Client: The target is an aspartyl protease from Paenibacillus: MKIDYINGLLQTSITITYKGKSIVIDKLVIDTGASHSLLSADIVSLIDVFFENSDEIVNSYGIGGEESSYRKMFQRVQLGDFEILNFKLDIGALHEHLDIHGLIGLDLLIAANMIIDLNKLAIYPAIIN

The starting antibody Fv is: VH: QVQLVQSGAEVKKPGASVKVSCKASGYTLLFLSIHWVRQAPGQGLEWMGRIEVFFNHAKYAPRLQDRVTMTRDTSTSTVYMELSSLRSEDTAVYYCARLLPSYAMDYWGQGTTVTVSS VL: DVVMTQSPLSLPVTLGQPASISCKSSQSLVNSFGLTFLHWFQQRPGQSPRRLIYKVSNRDSGVPDRFSGSGSGTDFTLKISRVEAEDVGVYYCMQQDPSLSTFGQGTRLEIK

The predicted pose of the binder on its target:
Amino acid sequence: MKIDYINGLLQTSITITYKGKSIVIDKLVIDTGASHSLLSADIVSLIDVFFENSDEIVNSYGIGGEESSYRKMFQRVQLGDFEILNFKLDIGALHEHLDIHGLIGLDLLIAANMIIDLNKLAIYPAIIN
Amino acid sequence: QVQLVQSGAEVKKPGASVKVSCKASGYTLLFLSIHWVRQAPGQGLEWMGRIEVFFNHAKYAPRLQDRVTMTRDTSTSTVYMELSSLRSEDTAVYYCARLLPSYAMDYWGQGTTVTVSS
Amino acid sequence: DVVMTQSPLSLPVTLGQPASISCKSSQSLVNSFGLTFLHWFQQRPGQSPRRLIYKVSNRDSGVPDRFSGSGSGTDFTLKISRVEAEDVGVYYCMQQDPSLSTFGQGTRLEIK
């Protein structure tokens, strides 16, 4: 699938499905330095994704423990033509000035078996025999 | 089932502040996104802001953002709305509500009457 | 800022007859994700508000099927197919956004 190179950042979109509700999330920065993908809490709230008892709390990068994210199970995560069922993504609050909606990290890229082609500005699954 | 119970009526003078509480039961407070809506006598509904309780993060209506603060206390399952520098036009019934954008149910507190008079 | 304008502001209706309330926004309510969060609320005399319709046309749980919502872009309508005595109250449209939500000014429905 095509990816965008905007302001020095590689960006793409995914489609997520939660309890039968779907949304396309754009402005997701591809970040191979991130172990876990992170989605904007504000954006996922549009399909009623909120913290619940079954969700794992994840303390990411906040030394005081006050900056937390939570991990939510999604029925479906679609990246281009590739889809992944029953996949967990982290949900966090993002600063409004960043003008991004989240990060696509190694968890999703590896699960989707993705090649990042900087020459074509595209991502696509590797062929595995 | 979520139940939202608000603090009692208040009478304030201009220039004072008021802090209205909204206690949640039947659901864990951290799971909630709580909106505040007010209604002046004989007038319509005005959205004041929203607090996302898990993140302790609020967004406010631009007209009010200089005077309103929304906070949480997870130990008492309560959110608060504080409005400072009160004016007579702030006389209203103040509601807390859980408004899920894509789910077929909403929940409202009973309302709190705040009267600002000199 | 999004401005929500309702018409009429006062709506006397004969019992058993249909009612229609218009809501217009100052800008399109189709967000950058292709979704429209336009809701309708009812406030009966002396009560807290109650949502009737979410996302343009979806009825909330327990809302009678005589209530329906429609519209797109900037123009939205709430219809009551047959007004009953319990429908007396004020009706509000609202656009909901993570950063800013706004109500219309309200439409007072009365039985004449």
């Amino acid at each position: 699938m095509k990816i965008d190179y905007i302001n020095g950042l590689l960006q793409t979109s995914i489609t997520i499905t939660y309890k039968g509700k779907s949304i396309v999330i754009d402005k997701l920065v591809i970040d191979t330095g991130a172990s876990h993908s992170l989605l904007s809490a504000d954006i996922v709230s549009l399909i009623d994704v909120f913290f619940e008892n079954s969700d794992e709390i994840v303390n990411s990068y906040g030394i005081g423990g006050e900056e937390s994210s939570y991990r939510k199970m999604f029925q479906r995560v679609q990246l281009g033509d590739f889809e992944i069922l029953n996949f967990k993504l982290d949900i966090g609050a993002l600063h409004e000035h960043l003008d991004i909606h989240g990060l696509i990290g190694l968890d999703l890229l590896i699960a989707a078996n993705m090649i990042i082609d900087l020459n074509k500005l595209a991502i696509y699954p590797a062929i595995i025999n | 089932q979520v139940q939202l119970v608000q603090s009692g009526a208040e009478v304030k003078k201009p220039g004072a502040s008021v802090k209205v509480s909204c206690k949640a039961s039947g659901y864990t407070l951290l799971f909630l996104s709580i909106h505040w809506v007010r209604q002046a006598p004989g007038q319509g509904l005005e959205w004041m802001g929203r607090i996302e309780v898990f993140f302790n993060h609020a967004k406010y209506a631009p007209r009010l953002q200089d005077r309103v603060t929304m906070t949480r206390d997870t130990s008492t399952s309560t959110v608060y709305m504080e409005l400072s520098s009160l004016r007579s036009e702030d006389t209203a019934v103040y509601y807390c509500a859980r408004l899920l954008p894509s789910y077929a149910m909403d929940y409202w507190g009973q309302g709190t009457t705040v009267t600002v008079s000199s | 800022d999004v401005v929500m304008t309702q018409s009429p502001l006062s709506l006397p209706v004969t019992l058993g007859q249909p009612a229609s309330i218009s809501c217009k926004s100052s800008q399109s309510l189709v967000n950058s994700f292709g979704l429209t969060f336009l809701h309708w609320f009812q406030q009966r005399p002396g009560q807290s508000p109650r949502r009737l319709i979410y996302k343009v046309s979806n009825r909330d749980s327990g809302v009678p099927d005589r209530f329906s919502g429609s519209g797109s872009g900037t123009d939205f309508t709430l219809k009551i197919s047959r007004v009953e005595a319990e429908d007396v109250g004020v009706y509000y449209c609202m656009q909901q956004d993570p950063s800013l939500s706004t109500f219309g000014q309200g439409t007072r429905l009365e039985i004449k």

Where does it sit?

Consultant: Its light-chain loops cover a hydrophobic patch formed by target I23, I43 and L46. Its heavy-chain loops reach target F50, F51 and Y70, with salt bridges to target D42 and E96. Numbering runs sequentially along each chain. All structures and outcomes here are computed predictions, not experimental measurements.

Client: What does heavy-chain S102->L do?

Consultant: This CDR-H3 serine hydrogen-bonds to the backbone of target L46, uses its own backbone to bond with K21 and D48, and rests against K21 and I47. The variant ranks far worse than the start and has no reliable pose. Leucine lacks the hydroxyl and may crowd the loop in this arrangement.

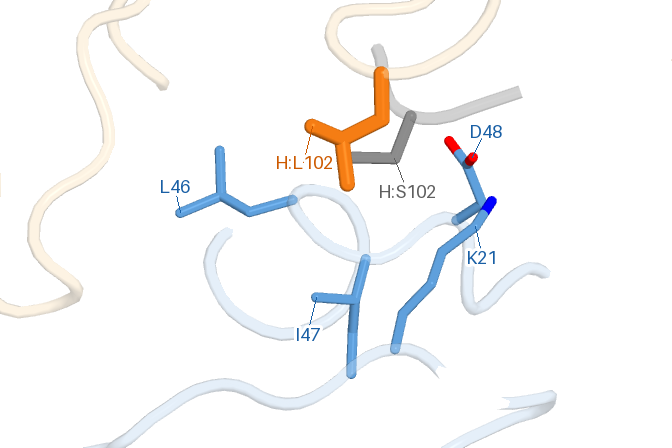
Heavy-chain S102->L near target K21, L46, I47 and D48, with the old side chain gray, the new one orange and target residues blue. These views use one predicted model apiece and draw its polar contacts as dashes; a bond that most other predictions lack is treated as absent in the text.

Client: What about heavy-chain F31->L, F55->S and K59->R?

Consultant: F31 lies against target F51, E52 and N53; F55 covers target A41, Y70, G92 and A93; and K59 pairs with target D42 and E96. Predicted affinity decreases sharply. The pose is uncertain, and losing two aromatic rings is a plausible cause, though no mutation is isolated.

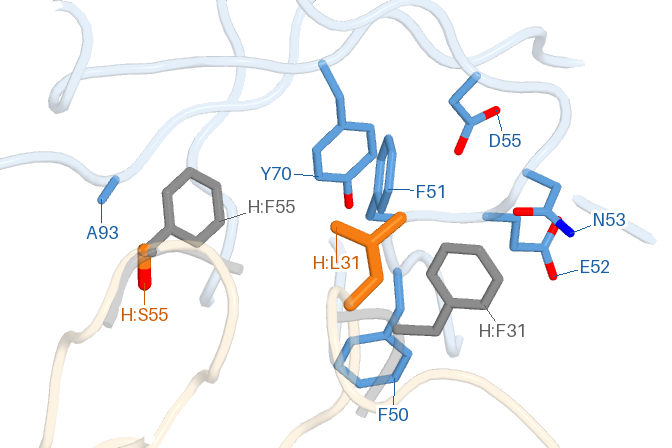
Heavy-chain F55->S and F31->L, overlaid on the earlier pose near target F51, N53, Y70 and A93.

Client: And light-chain S32->K?

Consultant: This CDR-L1 serine has no stable target contact. The variant ranks worse. Without a dependable pose, the contacts offer no explanation.

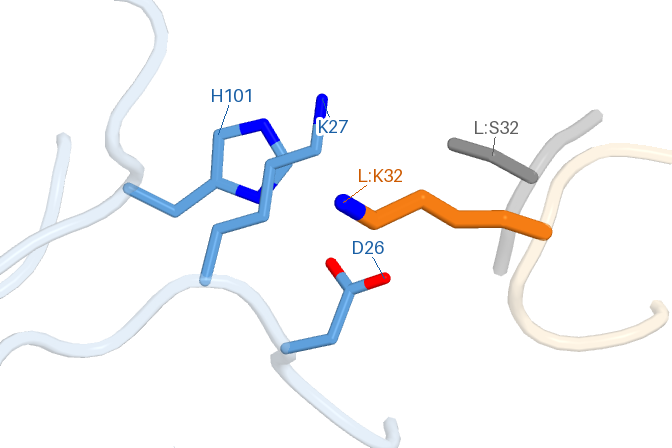
Light-chain S32->K, overlaid on the earlier pose near target D26, K27 and H101.

Client: Suppose heavy-chain S102->L comes with light-chain S32->K and P98->I?

Consultant: Besides the two serines, this replaces a CDR-L3 proline touching target D42 and L46. The combination ranks far worse. It cannot be placed reliably, and losing the heavy-chain serine's hydrogen bond may again contribute.

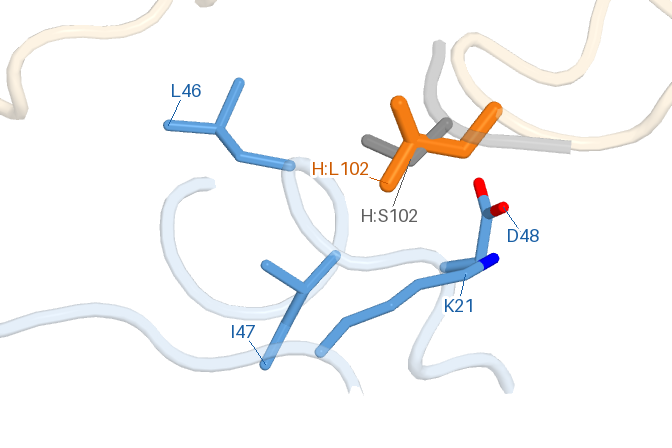
Heavy-chain S102->L beside target K21, L46, I47 and D48.

Client: How about heavy-chain S102->L with light-chain V56->I?

Consultant: The serine bonds to target K21, L46 and D48, while the CDR-L2 valine makes no lasting contact. There is a large decrease in predicted affinity. No clear pose emerges, and the leucine is the likely cause, since it does similar harm alone.

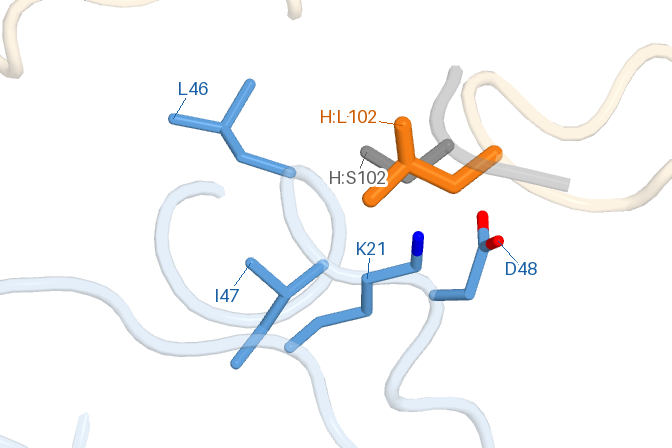
Heavy-chain S102->L with target K21, L46, I47 and D48.

Client: How does light-chain D60->S fare?

Consultant: This CDR-L2 aspartate has no consistent partner on the target. The variant ranks worse, so the start remains the best design so far. Serine finds no partner either, leaving the result unexplained by contacts.

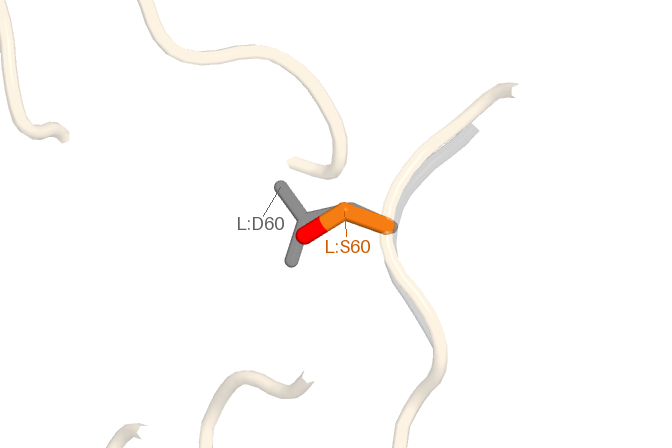
Light-chain D60->S, with no target residue close enough to draw.

Client: What happens with heavy-chain F31->E plus light-chain S32->K and F33->Y?

Consultant: Heavy-chain F31 touches target F51, E52 and N53. Light-chain S32 has no steady partner, and its neighbor F33 meets target I23, I43, L46 and H101. This variant ranks better, and all three mutations carry forward.

Heavy-chain E31 keeps the old contacts and adds a hydrogen bond to the target N53 backbone. Light-chain K32 forms a salt bridge with target D26, despite the like charge of target K27 nearby. Light-chain Y33 retains target I23 and L46, while light-chain L35 loses I23. The new polar contacts may outweigh the lost packing, but the lysine alone ranks worse, so any benefit from it seems to depend on its companions.

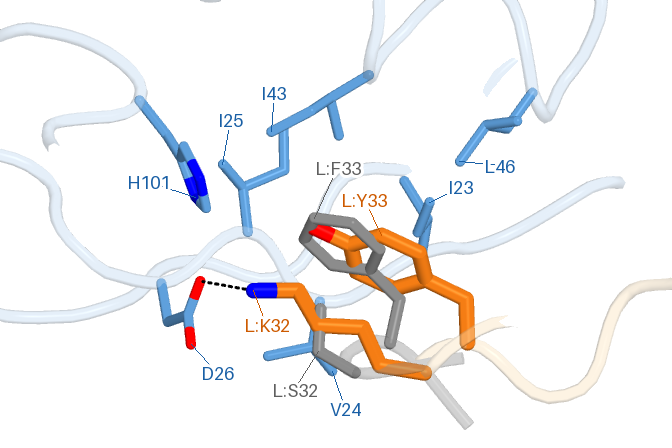
Light-chain F33->Y and S32->K near target I23, D26, I43, L46 and H101.

Client: What follows from heavy-chain T28->H and F54->N with light-chain K32->Y?

Consultant: Heavy-chain T28 grazes target N53, and heavy-chain F54 sits among target F51, I57, S68, S69 and Y70. Light-chain K32 pairs with target D26. Against the best design so far, predicted affinity decreases greatly. The pose is unreliable, perhaps because a well-packed ring and a salt bridge go together, though their shares cannot be separated.

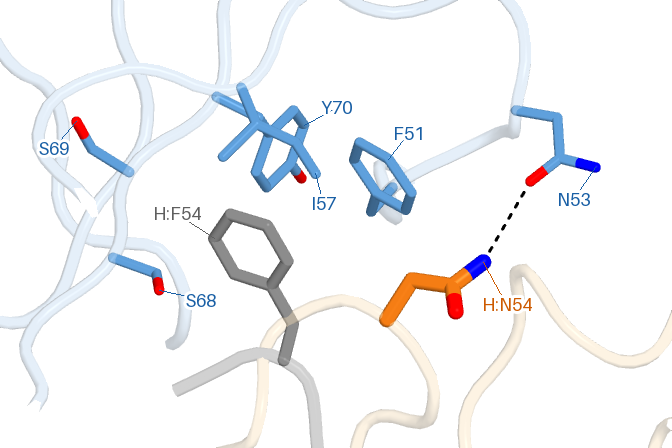
Heavy-chain F54->N near target F51, I57, S68, S69 and Y70.

Client: And light-chain L35->F?

Consultant: This CDR-L1 leucine now only brushes target L46. Predicted affinity increases, and the mutation is kept. Phenylalanine reaches target I23, L46 and I47, so the larger ring probably covers the hydrophobic patch more fully. The gain comes even though heavy-chain K59 loses its salt bridge to target E96.

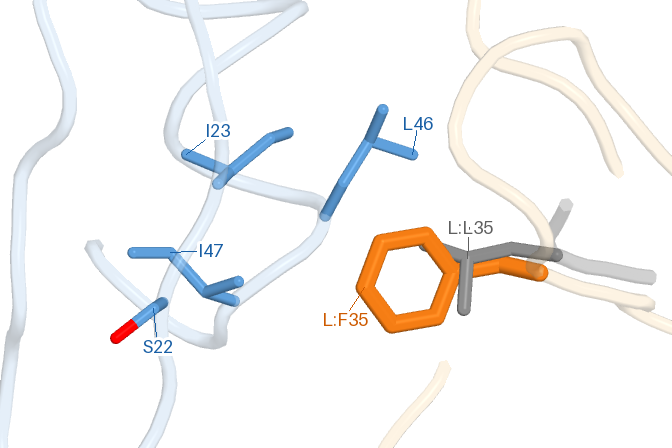
Light-chain L35->F beside target S22, I23, L46 and I47.

Client: What about heavy-chain F55->W with H57->V?

Consultant: Both sit in CDR-H2, where F55 rests on target A41, Y70, G92 and A93, and H57 just reaches A93. The pair ranks far worse. No trustworthy pose results. Tryptophan may be too bulky here, but the valine could also be responsible.

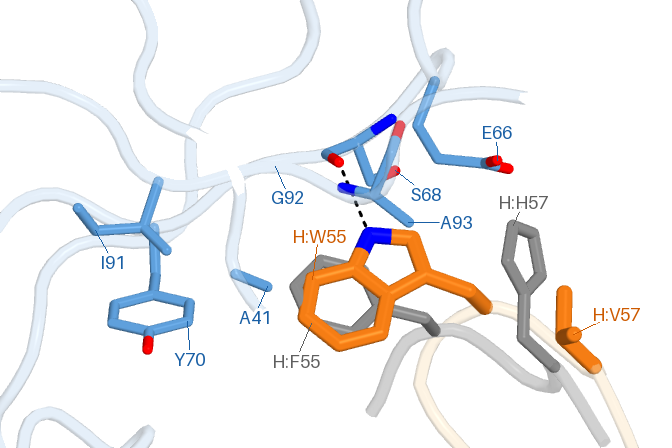
Heavy-chain F55->W and H57->V near target A41, Y70, G92 and A93.

Client: And heavy-chain F55->Y with P101->E?

Consultant: F55 has those same partners, and P101 in CDR-H3 lies against target F50. Predicted affinity decreases steeply. The placement is again uncertain. An added hydroxyl may fit poorly, or replacing proline may loosen the loop and put a charge against an aromatic ring.

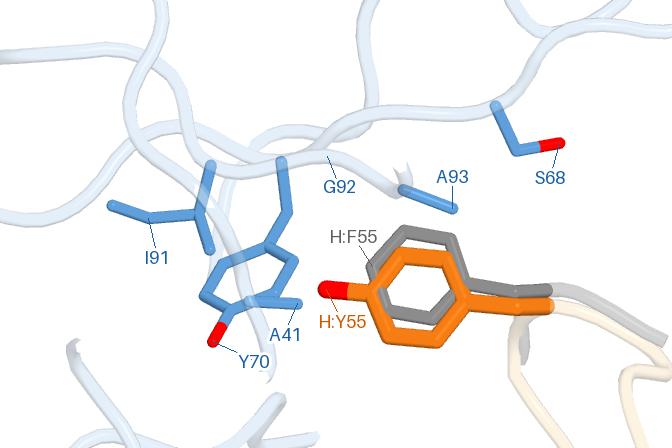
Heavy-chain F55->Y near target A41, Y70, G92 and A93.

Client: How does heavy-chain S102->L do with light-chain P98->I?

Consultant: In the best design so far, the serine only skims target D48 and F50, and the proline touches target D42. This variant ranks better, and both mutations carry forward.

Light-chain I98 contacts target L46 as well as D42, while heavy-chain L102 merely grazes D48. Extra packing by isoleucine is a plausible reason, though it is not isolated. All three earlier variants with this leucine rank far worse, but there it replaces a hydrogen-bonded serine. Here those bonds are already gone, so the swap probably costs less.

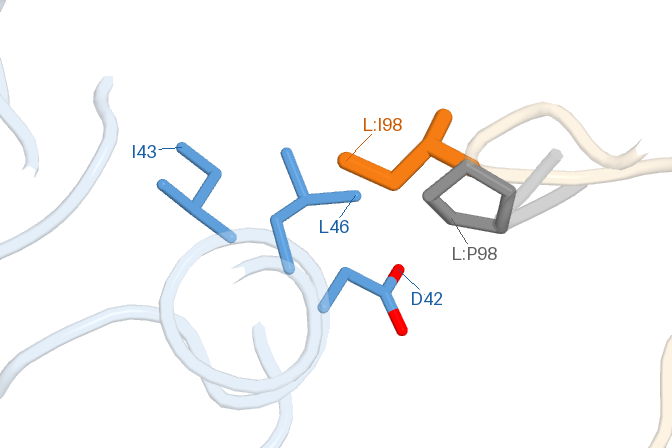
Light-chain P98->I beside target D42, I43 and L46.

Client: What do light-chain D60->S and S99->T do?

Consultant: Neither residue keeps a stable hold on the target. The variant ranks worse. The replacements make no lasting contact either, and heavy-chain L102 gains packing against target K21, I47 and D48, so the contacts do not explain the decline.

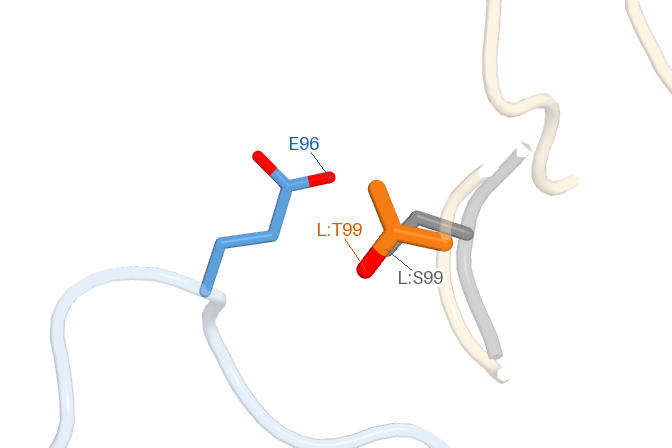
Light-chain S99->T near target E96.

Client: And heavy-chain T28->S?

Consultant: This CDR-H1 threonine now rests against target N53. Predicted affinity is essentially unchanged, and threonine stays. Serine hydrogen-bonds to N53, perhaps an even trade for the packing, while light-chain K55 comes near the like charge of target K21.

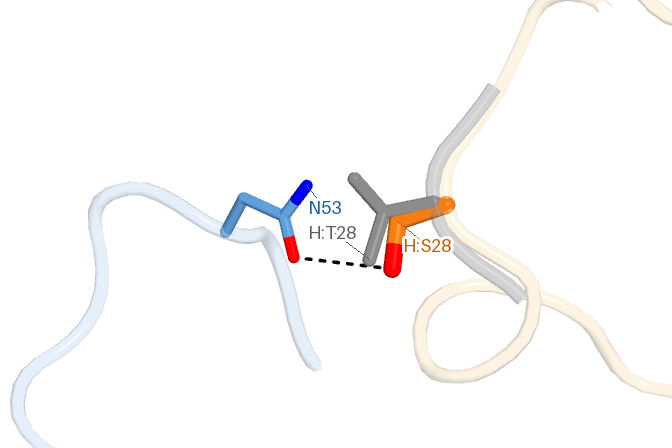
Heavy-chain T28->S beside target N53.

Client: Which design is best overall?

Consultant: It carries heavy-chain F31->E and S102->L with light-chain S32->K, F33->Y, L35->F and P98->I. It ranks far better than the start, with a confidently predicted interface.

Its sequence is: VH: QVQLVQSGAEVKKPGASVKVSCKASGYTLLELSIHWVRQAPGQGLEWMGRIEVFFNHAKYAPRLQDRVTMTRDTSTSTVYMELSSLRSEDTAVYYCARLLPLYAMDYWGQGTTVTVSS VL: DVVMTQSPLSLPVTLGQPASISCKSSQSLVNKYGFTFLHWFQQRPGQSPRRLIYKVSNRDSGVPDRFSGSGSGTDFTLKISRVEAEDVGVYYCMQQDISLSTFGQGTRLEIK

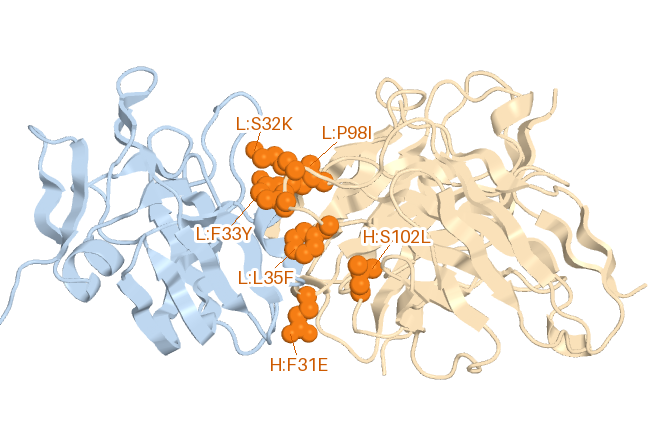
The whole final complex, with the target pale blue, the binder pale orange and side chains that differ from the start as orange spheres.

Client: What does this target want from a binder?

Consultant: The predictions favor broad hydrophobic cover of target I23, I43, L46 and I47, supplied by light-chain aromatics Y33, F35 and F37 and the branched I98. F35 has the clearest individual support. On the heavy chain, they favor keeping F54 and F55 around target Y70, L30 on target F51, and L100 and P101 on target F50.

Polar partners complete the modelled interface: heavy-chain E31 bonds to the target N53 backbone, heavy-chain K59 pairs with target D42, and light-chain K32 pairs with target D26.

The predictions discourage replacing heavy-chain F54, F55 or P101, although that evidence comes from combined mutations, and they disfavor light-chain D60->S. Context also matters: light-chain K32 is favored only alongside other changes, and heavy-chain L102 appears best avoided while the serine there still hydrogen-bonds to the target.